# Designing an antibody Fv against a FeoA-like domain

The target was a bacterial ferrous iron transporter FeoA-like domain-containing protein.

Target sequence: MCLLHMKVGEMACIDALNVNSELKKRLNALGFIRDTNICIKNFGLFKSTVQVMINHSFIALRKSEASLIEVHKI

Starting Fv, numbered sequentially along each chain: VH: EVQLVESGGGLVQPGGSLRLSCAASGFTFSYYMMHWVRQAPGKGLEWVGWISTYDGETDYADSVKGRFTISADTSKNTAYLQMNSLRAEDTAVYYCARRSGRLDYWGQGTLVTVSS VL: DIQMTQSPSSLSASVGDRVTITCRASQDIDYSLAWYQQKPGKAPKLLIYSADRLQSGVPSRFSGSGSGTDFTLTISSLQPEDFATYYCQQQYDTPFTFGQGTKVEIK

Predicted complex (target, then binder):
Amino acid sequence: MCLLHMKVGEMACIDALNVNSELKKRLNALGFIRDTNICIKNFGLFKSTVQVMINHSFIALRKSEASLIEVHKI
Amino acid sequence: EVQLVESGGGLVQPGGSLRLSCAASGFTFSYYMMHWVRQAPGKGLEWVGWISTYDGETDYADSVKGRFTISADTSKNTAYLQMNSLRAEDTAVYYCARRSGRLDYWGQGTLVTVSS
Amino acid sequence: DIQMTQSPSSLSASVGDRVTITCRASQDIDYSLAWYQQKPGKAPKLLIYSADRLQSGVPSRFSGSGSGTDFTLTISSLQPEDFATYYCQQQYDTPFTFGQGTKVEIK
């Protein structure tokens, strides 16, 4: 599933970043790496943003970015 | 259950136009990207393009850029492929598929034949 | 564009054989690789996503491996229902290109 389909408070593990090299480098620098655990903290209005905790950092992603991050629940 | 049903295929002359529909059910349409993939008779799979239902962003394969347009109507849970200036090499079965990280569900396809 | 090259183009094997199909990307695509099975007259079916993740409902005899540029689909014990054409697809960047396909024939 993609990150966008998670619910607030759920834990997930990253399987892949299905993004171009520029966005991938940015996300990797923020700690989005295969097999890293993340926690869903909040959604913006109409899921316009997805707010997550990853490696003790609070990161907000756009809906379009979150839809390209393959995850599974843990 | 998730379903994708393509329609609108048929016979069309070169230079003609055709609009395909992909009717979706069993999921929240606005949470998925919709892809079009085609397969010429006896040939492999070719990605045609996609639309983000989030913001309407699209991208296309070079072979169809400027001739094909993908759109979506979220009130009808339907994606569309508008095909203009059709050529014989556009003859194919056209599939729609949804993407949420991966292309997990595909329709059964609709045949487009471009012939004189 | 990212080119995907499958090998072999076709193969014949017996029921119970181990079958290996390879896919090579023209550039690093990390883990953004999917494998599909397609039977005649039917839509493709997703088998493997993210290089090595098994899709729900797919038999465990199917497995994927690899990252970067070199990827492998393995069928550990070929079954009669595995007669099909197999495709890889990169999901890294548009256009999301497919390999040319590998036809598996069972004897």
């Amino acid at each position: 599933m993609c990150l966008l389909h998670m619910k607030v408070g759920e834990m997930a593990c990253i399987d892949a970043l299905n993004v171009n090299s520029e966005l991938k480098k940015r996300l990797n620098a923020l700690g989005f790496i295969r097999d890293t655990n993340i926690c869903i903290k909040n959604f913006g209005l109409f899921k316009s943003t997805v707010q997550v905790m990853i490696n003790h950092s609070f990161i907000a992603l756009r809906k379009s970015e979150a839809s390209l991050i393959e995850v599974h629940k843990i | 259950e998730v379903q994708l049903v393509e329609s609108g295929g048929g016979l069309v002359q070169p230079g003609g136009s055709l609009r395909l529909s992909c009717a979706a059910s069993g999921f929240t349409f606005s949470y998925y990207m919709m892809h079009w993939v085609r397969q010429a008779p006896g040939k492999g799979l070719e990605w045609v393009g996609w639309i983000s239902t989030y913001d309407g962003e699209t991208d296309y394969a070079d072979s169809v850029k400027g001739r094909f347009t993908i759109s979506a109507d979220t009130s009808k849970n339907t994606a569309y492929l508008q095909m203009n200036s059709l050529r014989a090499e556009d003859t194919a079965v056209y599939y729609c598929a949804r993407r949420s990280g991966r292309l997990d569900y595909w329709g059964q396809g609709t045949l487009v034949t471009v012939s004189s | 564009d990212i080119q995907m090259t499958q090998s072999p183009s076709s193969l014949s094997a017996s029921v119970g054989d181990r079958v290996t199909i390879t896919c090579r990307a023209s550039q690093d695509i990390d883990y953004s690789l999917a494998w599909y099975q397609q039977k005649p007259g039917k839509a493709p079916k997703l088998l493997i996503y993210s290089a090595d993740r098994l899709q729900s409902g797919v038999p465990s005899r199917f497995s994927g491996s690899g990252s970067g540029t070199d990827f492998t689909l393995t069928i550990s014990s070929l079954q009669p229902e595995d007669f099909a054409t197999y495709y890889c697809q990169q999901q890294y960047d548009t256009p999301f290109t497919f390999g040319q396909g590998t036809k598996v024939e069972i004897k």

All structures and outcomes here were computed predictions, untested by experiment.

## Trial 1

The first mutation was light-chain P95->R in CDR-L3, where the proline made no lasting target contact. Against the starting design, predicted binding was stronger, and the variant became the incumbent.

The arginine made no lasting contact either, and heavy-chain M33, S100 and G101 lost contacts with target L68, C2 and S67, respectively. These changes did not explain the gain, though removing proline may have let the loop settle differently.

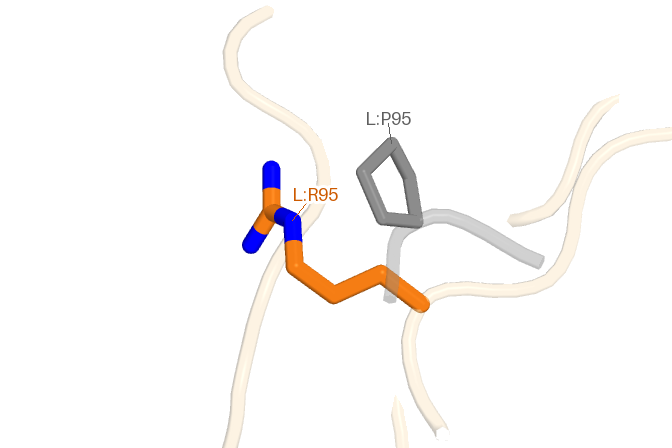
Light-chain P95->R, with the old side chain gray and the new one orange; target residues, blue in these close-ups, are too distant to appear. Dashes in these pictures mark polar contacts in a single prediction; the discussion ignores those that don't recur across predictions.

## Trial 2

Heavy-chain Y32->W was paired with light-chain S50->L. Y32 lay against target H5, while S50 touched target D15 and hydrogen-bonded through its backbone to R34. The pair appeared highly detrimental to predicted binding.

No reliable complex emerged. Both mutations added bulk, and leucine brought a hydrocarbon into a charged patch, but either could have been responsible.

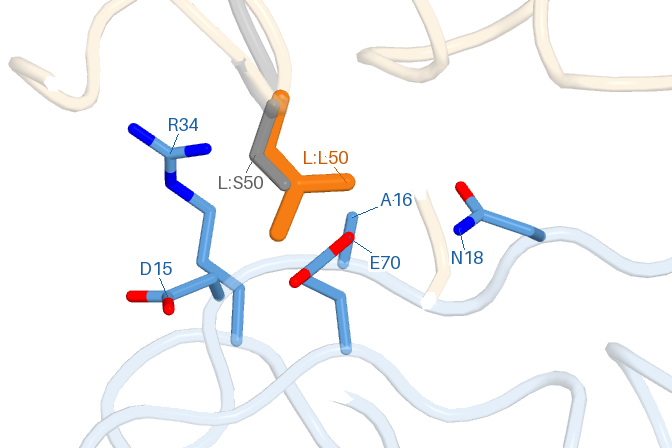
Light-chain S50->L, overlaid on the incumbent's pose near target D15 and R34.

## Trial 3

Heavy-chain S100->P and R102->E altered CDR-H3. S100 hydrogen-bonded to target H5 and the backbone of C2, and R102 formed a salt bridge and a backbone hydrogen bond with target E70. On this prediction, the mutations would make binding much weaker.

The Fv could not be placed with confidence. Proline removed a hydroxyl and constrained the loop, while glutamate probably repelled target E70; their effects were not separated.

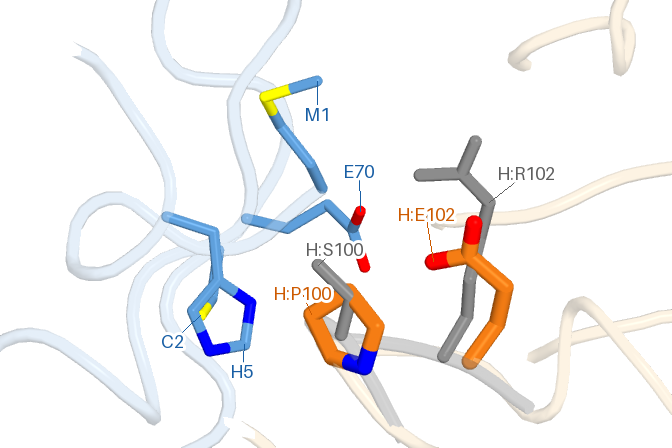
Heavy-chain S100->P and R102->E, overlaid on the incumbent's pose near target C2, H5 and E70.

## Trial 4

Light-chain D30->Y replaced a CDR-L1 aspartate that formed a salt bridge with target K24. Under this mutation, predicted affinity fell sharply.

The binding geometry became uncertain. A bulky, neutral ring was probably a poor substitute for a carboxylate beside the lysine.

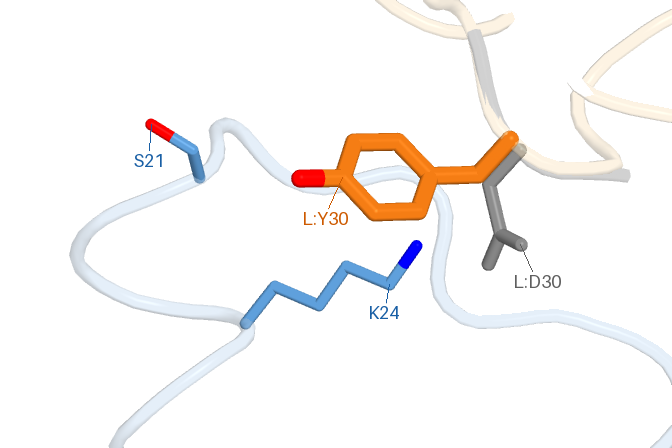
Light-chain D30->Y, overlaid on the incumbent's pose near target S21 and K24.

## Trial 5

Light-chain S32->N and Y49->F came together. S32 hydrogen-bonded to target N18 and the backbone of L17, and Y49, a framework residue, rested against target E70. Following these mutations, the target was expected to be bound far worse than by the incumbent.

No dependable arrangement was found. Asparagine may have been too long for serine's hydrogen bonds, or the tyrosine hydroxyl may have mattered.

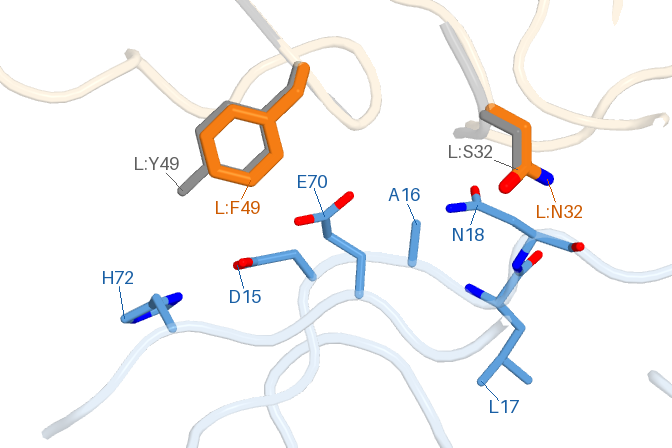
Light-chain S32->N and Y49->F, overlaid on the incumbent's pose near target L17, N18 and E70.

## Trial 6

Heavy-chain G101->W changed a CDR-H3 glycine whose backbone hydrogen-bonded to target N18. Compared with the incumbent, modelled binding was much weaker.

The variant had no convincing docked position. The indole may have found no room, or the loop may have needed backbone angles that favor glycine.

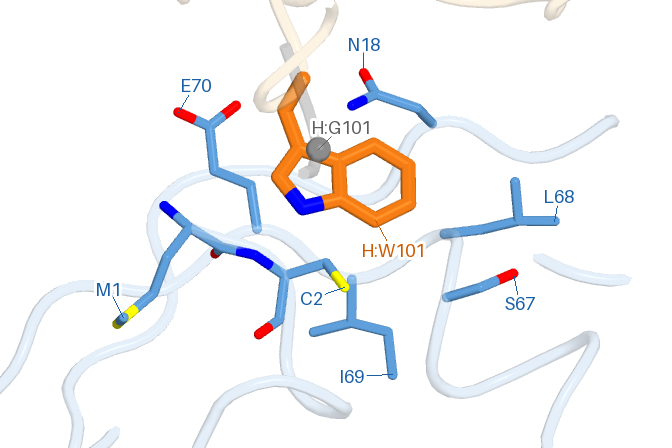
Heavy-chain G101->W near target N18, S67 and L68.

## Trial 7

Heavy-chain G101->A added only a methyl group to the same glycine beside target N18. The mutation appeared severely detrimental to predicted binding.

Again the complex was unreliable. That alanine fared like tryptophan suggested a need for glycine itself, for its flexibility or its lack of a side chain.

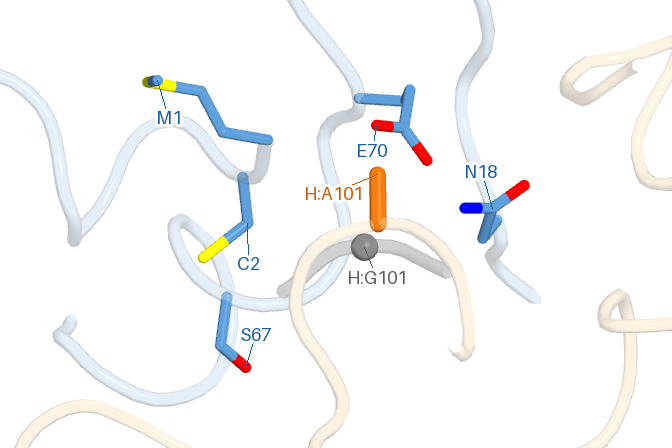
Heavy-chain G101->A, overlaid on the incumbent's pose near target N18 and S67.

## Trial 8

Heavy-chain Y31->W was combined with heavy-chain S100->D. Y31, in CDR-H1, touched target K47 and hydrogen-bonded through its backbone to H5; S100 bonded to target C2 and H5. On this prediction, the pair would make binding stronger, so it entered the incumbent.

W31 kept the backbone bond and leaned against target H5 instead of K47. D100 preserved serine's hydrogen bonds and also reached target M1. A closer fit around the target's N-terminal residues was a plausible cause, but neither mutation could be credited alone.

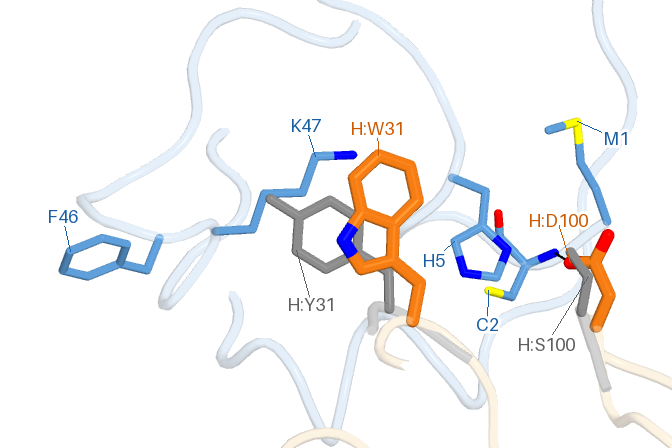
Heavy-chain Y31->W and S100->D near target M1, C2, H5 and K47.

## Trial 9

Light-chain Y92->V shortened a CDR-L3 residue that contacted target V19, N20 and K24 and hydrogen-bonded to V19 and S21. Under this mutation, computed affinity rose substantially, and the variant became the incumbent.

Valine only grazed target N18, V19 and N20. Light-chain D93 gained a backbone-to-backbone hydrogen bond with target N18, while heavy-chain G101 lost its bond to that residue. Despite its contacts, the tyrosine may have held CDR-L3 in a less favorable position.

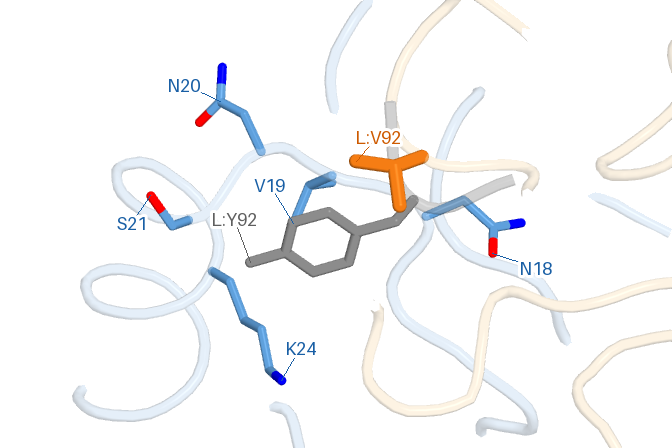
Light-chain Y92->V near target N18, V19, N20 and S21.

## Trial 10

Light-chain Q91->H and D93->N flanked the new valine. Q91 brushed target N18, and D93 bonded to its backbone. With these mutations, the target was predicted to be bound worse than by the incumbent.

H91 gained a hydrogen bond to target N18, and N93 kept the backbone bond. However, light-chain S32 lost packing against target N18, heavy-chain D100 lost packing against H5, and heavy-chain R102 lost its backbone bond to E70. These losses may have outweighed the new bond.

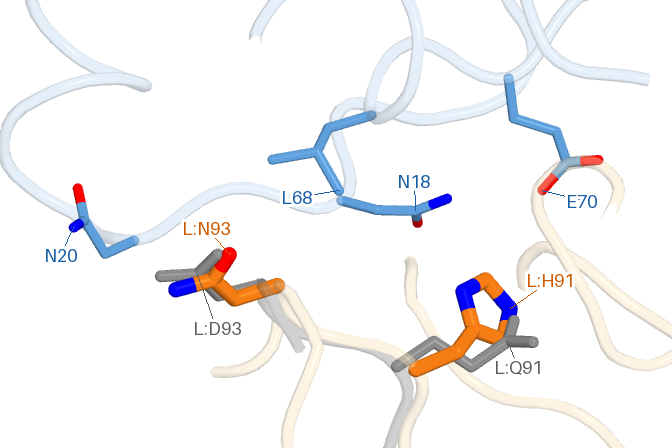
Light-chain Q91->H and D93->N near target N18 and N20.

## Trial 11

Light-chain S50->N accompanied light-chain D93->S. S50 contacted target D15 and R34, and D93 bonded to the backbone of target N18. Relative to the incumbent, predicted binding was far weaker.

Both positions kept their backbone bonds, but N50 lay against target A16 and E70 instead of D15, and heavy-chain R102 again lost its backbone bond to E70. Crowding at position 50 would fit trial 2, and a need for charge at 93 would fit trial 10; neither was isolated.

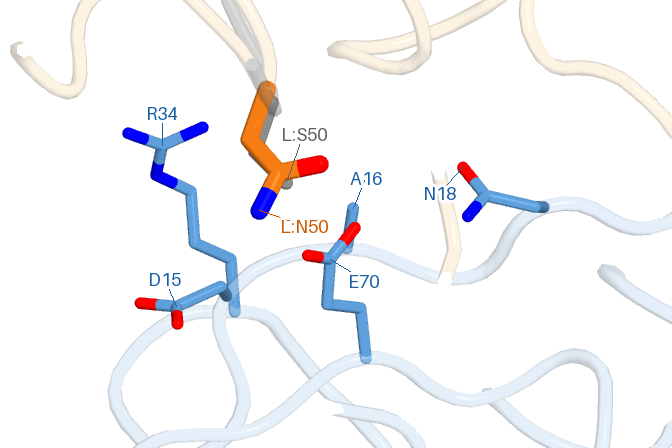
Light-chain S50->N near target D15, A16, R34 and E70.

## Trial 12

Heavy-chain R102->Y was paired with light-chain Y31->Q. R102 formed the salt bridge with target E70, and Y31 lay against target R34. The combination appeared strongly detrimental to modelled binding.

Y102 still touched target E70, but without the salt bridge or backbone bond. Q31 stayed against target R34, and light-chain Y49 gained contact with D15. As in trial 3, losing the positive charge was a likely cause, though losing the ring beside R34 could have contributed.

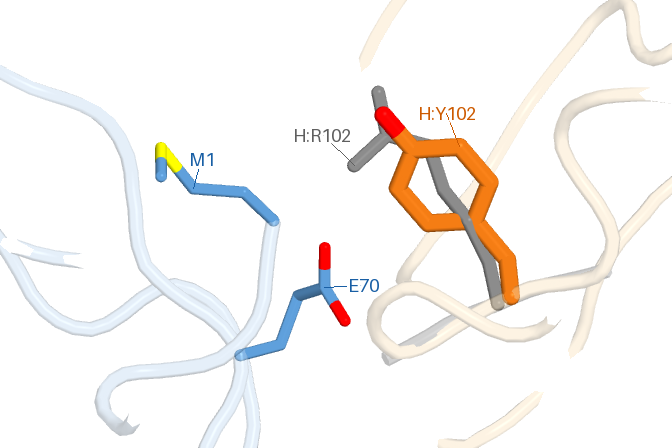
Heavy-chain R102->Y near target M1 and E70.

## Trial 13

Heavy-chain Y54->G and R99->Y were made together. Y54, in CDR-H2, rested on target K63, while R99, in CDR-H3, only skimmed target N18 and L68. On this prediction, binding would be about the same, and the incumbent was retained.

G54 lost contact, while Y99 hydrogen-bonded to the backbone of target S67. Heavy-chain D100 and G101 gained backbone bonds to target C2 and N18, respectively, and R102 lost its own to E70. Gains and losses may have cancelled.

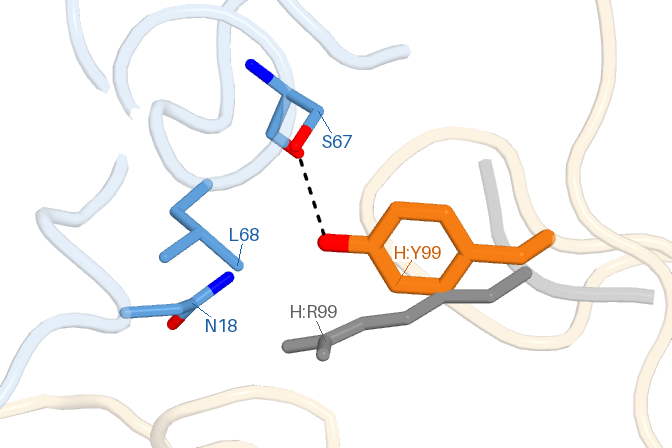
Heavy-chain R99->Y near target N18, S67 and L68.

## Trial 14

Heavy-chain D100->W replaced the aspartate that touched target M1 and hydrogen-bonded to C2 and H5. Under this mutation, expected affinity dropped steeply.

No trustworthy complex was obtained. Serine and aspartate had both suited this site, so it probably needed a small hydrogen-bonding side chain.

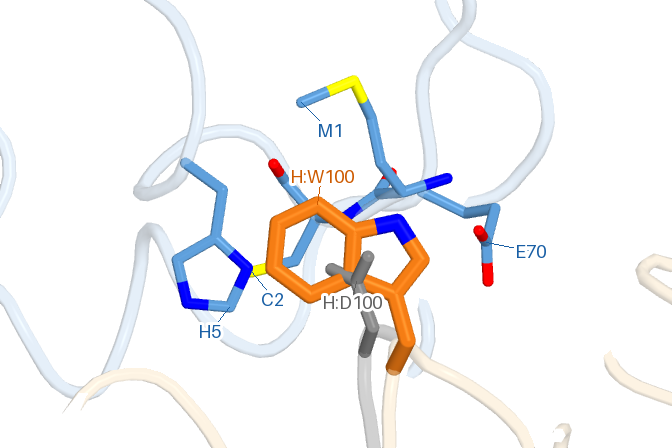
Heavy-chain D100->W, overlaid on the incumbent's pose near target M1, C2 and H5.

## Trial 15

Heavy-chain M33->Y was combined with light-chain R53->N. M33 lightly touched target S67 and L68, and R53, in CDR-L2, formed salt bridges with target D15 and D35, although it lay near the like-charged R34. Following these mutations, the target was predicted to be bound much worse than by the incumbent.

The Fv shifted on the target. Y33 met target M1 and hydrogen-bonded to H5, N53 bonded to the backbone of V19, and heavy-chain R102 lost its backbone bond to E70. Either the lost salt bridges or the added bulk could have displaced the binder.

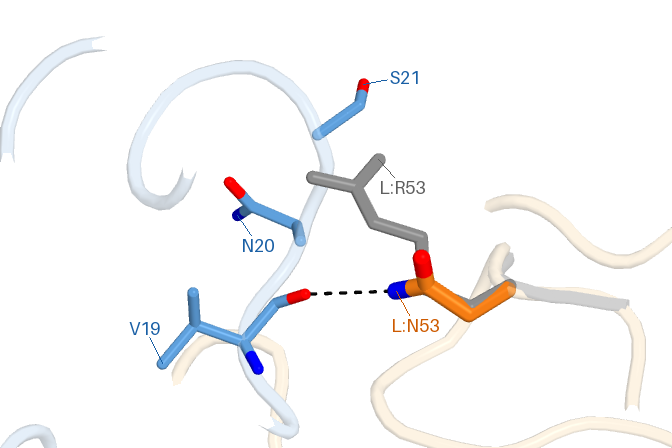
Light-chain R53->N near target V19, N20 and S21, with the incumbent overlaid on the new pose.

## Trial 16

Light-chain S32->R lengthened the CDR-L1 serine that hydrogen-bonded to target L17 and N18. Against the incumbent, computed binding was far weaker.

Arginine lay against both residues but bonded to the backbone of target V19 instead, and heavy-chain G101 regained its bond to N18. Together with trial 5, this suggested that serine's short reach suited the site.

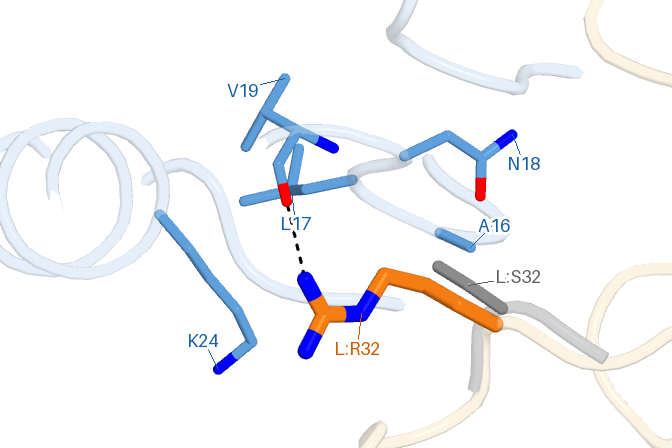
Light-chain S32->R near target L17, N18 and V19.

## Trial 17

Heavy-chain Y32->N replaced the CDR-H1 ring lying against target H5. The mutation appeared inconsequential for predicted binding, and the incumbent stood.

Asparagine made only slight contact with target H5, so the ring probably contributed little. This left open whether the larger tryptophan had done harm in trial 2.

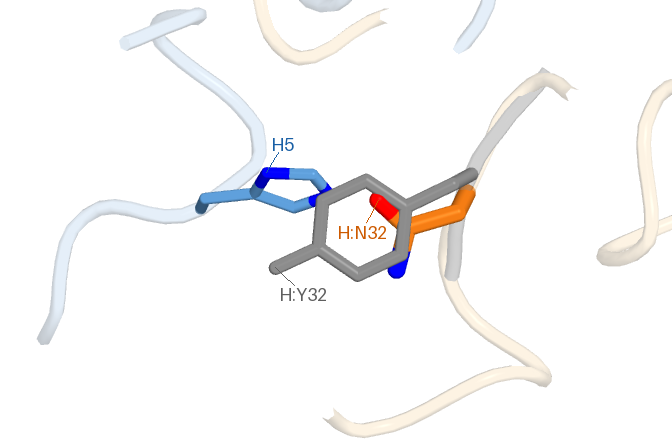
Heavy-chain Y32->N beside target H5.

## What the target wants from a binder

The best design came from trial 9 and carried heavy-chain Y31->W and S100->D with light-chain Y92->V and P95->R. Its interface was modelled with confidence, and its predicted binding was far stronger than that of the starting Fv.

Final sequence: VH: EVQLVESGGGLVQPGGSLRLSCAASGFTFSWYMMHWVRQAPGKGLEWVGWISTYDGETDYADSVKGRFTISADTSKNTAYLQMNSLRAEDTAVYYCARRDGRLDYWGQGTLVTVSS VL: DIQMTQSPSSLSASVGDRVTITCRASQDIDYSLAWYQQKPGKAPKLLIYSADRLQSGVPSRFSGSGSGTDFTLTISSLQPEDFATYYCQQQVDTRFTFGQGTKVEIK

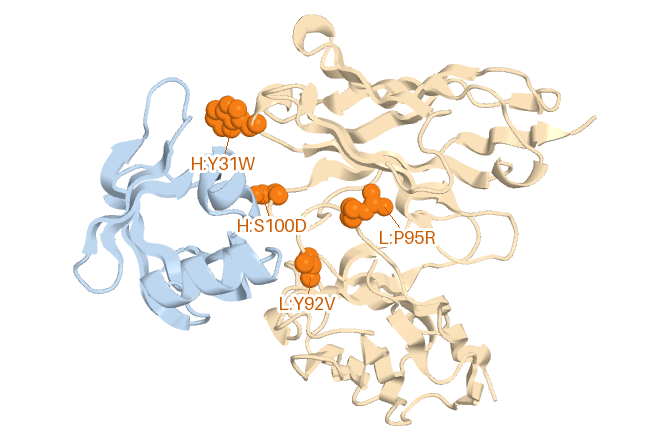
The final complex, with the target pale blue, the binder pale orange and side chains that differ from the start as orange spheres.

The predictions favored complementary charges: light-chain D30 opposite target K24, light-chain R53 opposite D15 and D35, and heavy-chain R102 opposite E70. Of these, only D30 was changed alone. Light-chain D52 also paired with target R34 but was never varied.

They also favored small residues at close approaches: a hydrogen-bonding side chain such as aspartate at heavy-chain 100 beside target C2 and H5, glycine at heavy-chain 101, and serine at light-chain 32 against target L17 and N18. Serine at light-chain 50 and aspartate at light-chain 93 were supported only by paired mutations. Valine was preferred to tyrosine at light-chain 92, and arginine to proline at 95, while heavy-chain 32 tolerated the loss of its ring.

The changes to avoid, on these predictions, were removing the salt bridges and enlarging the small interface residues with bulky side chains, even when the replacement offered a new contact.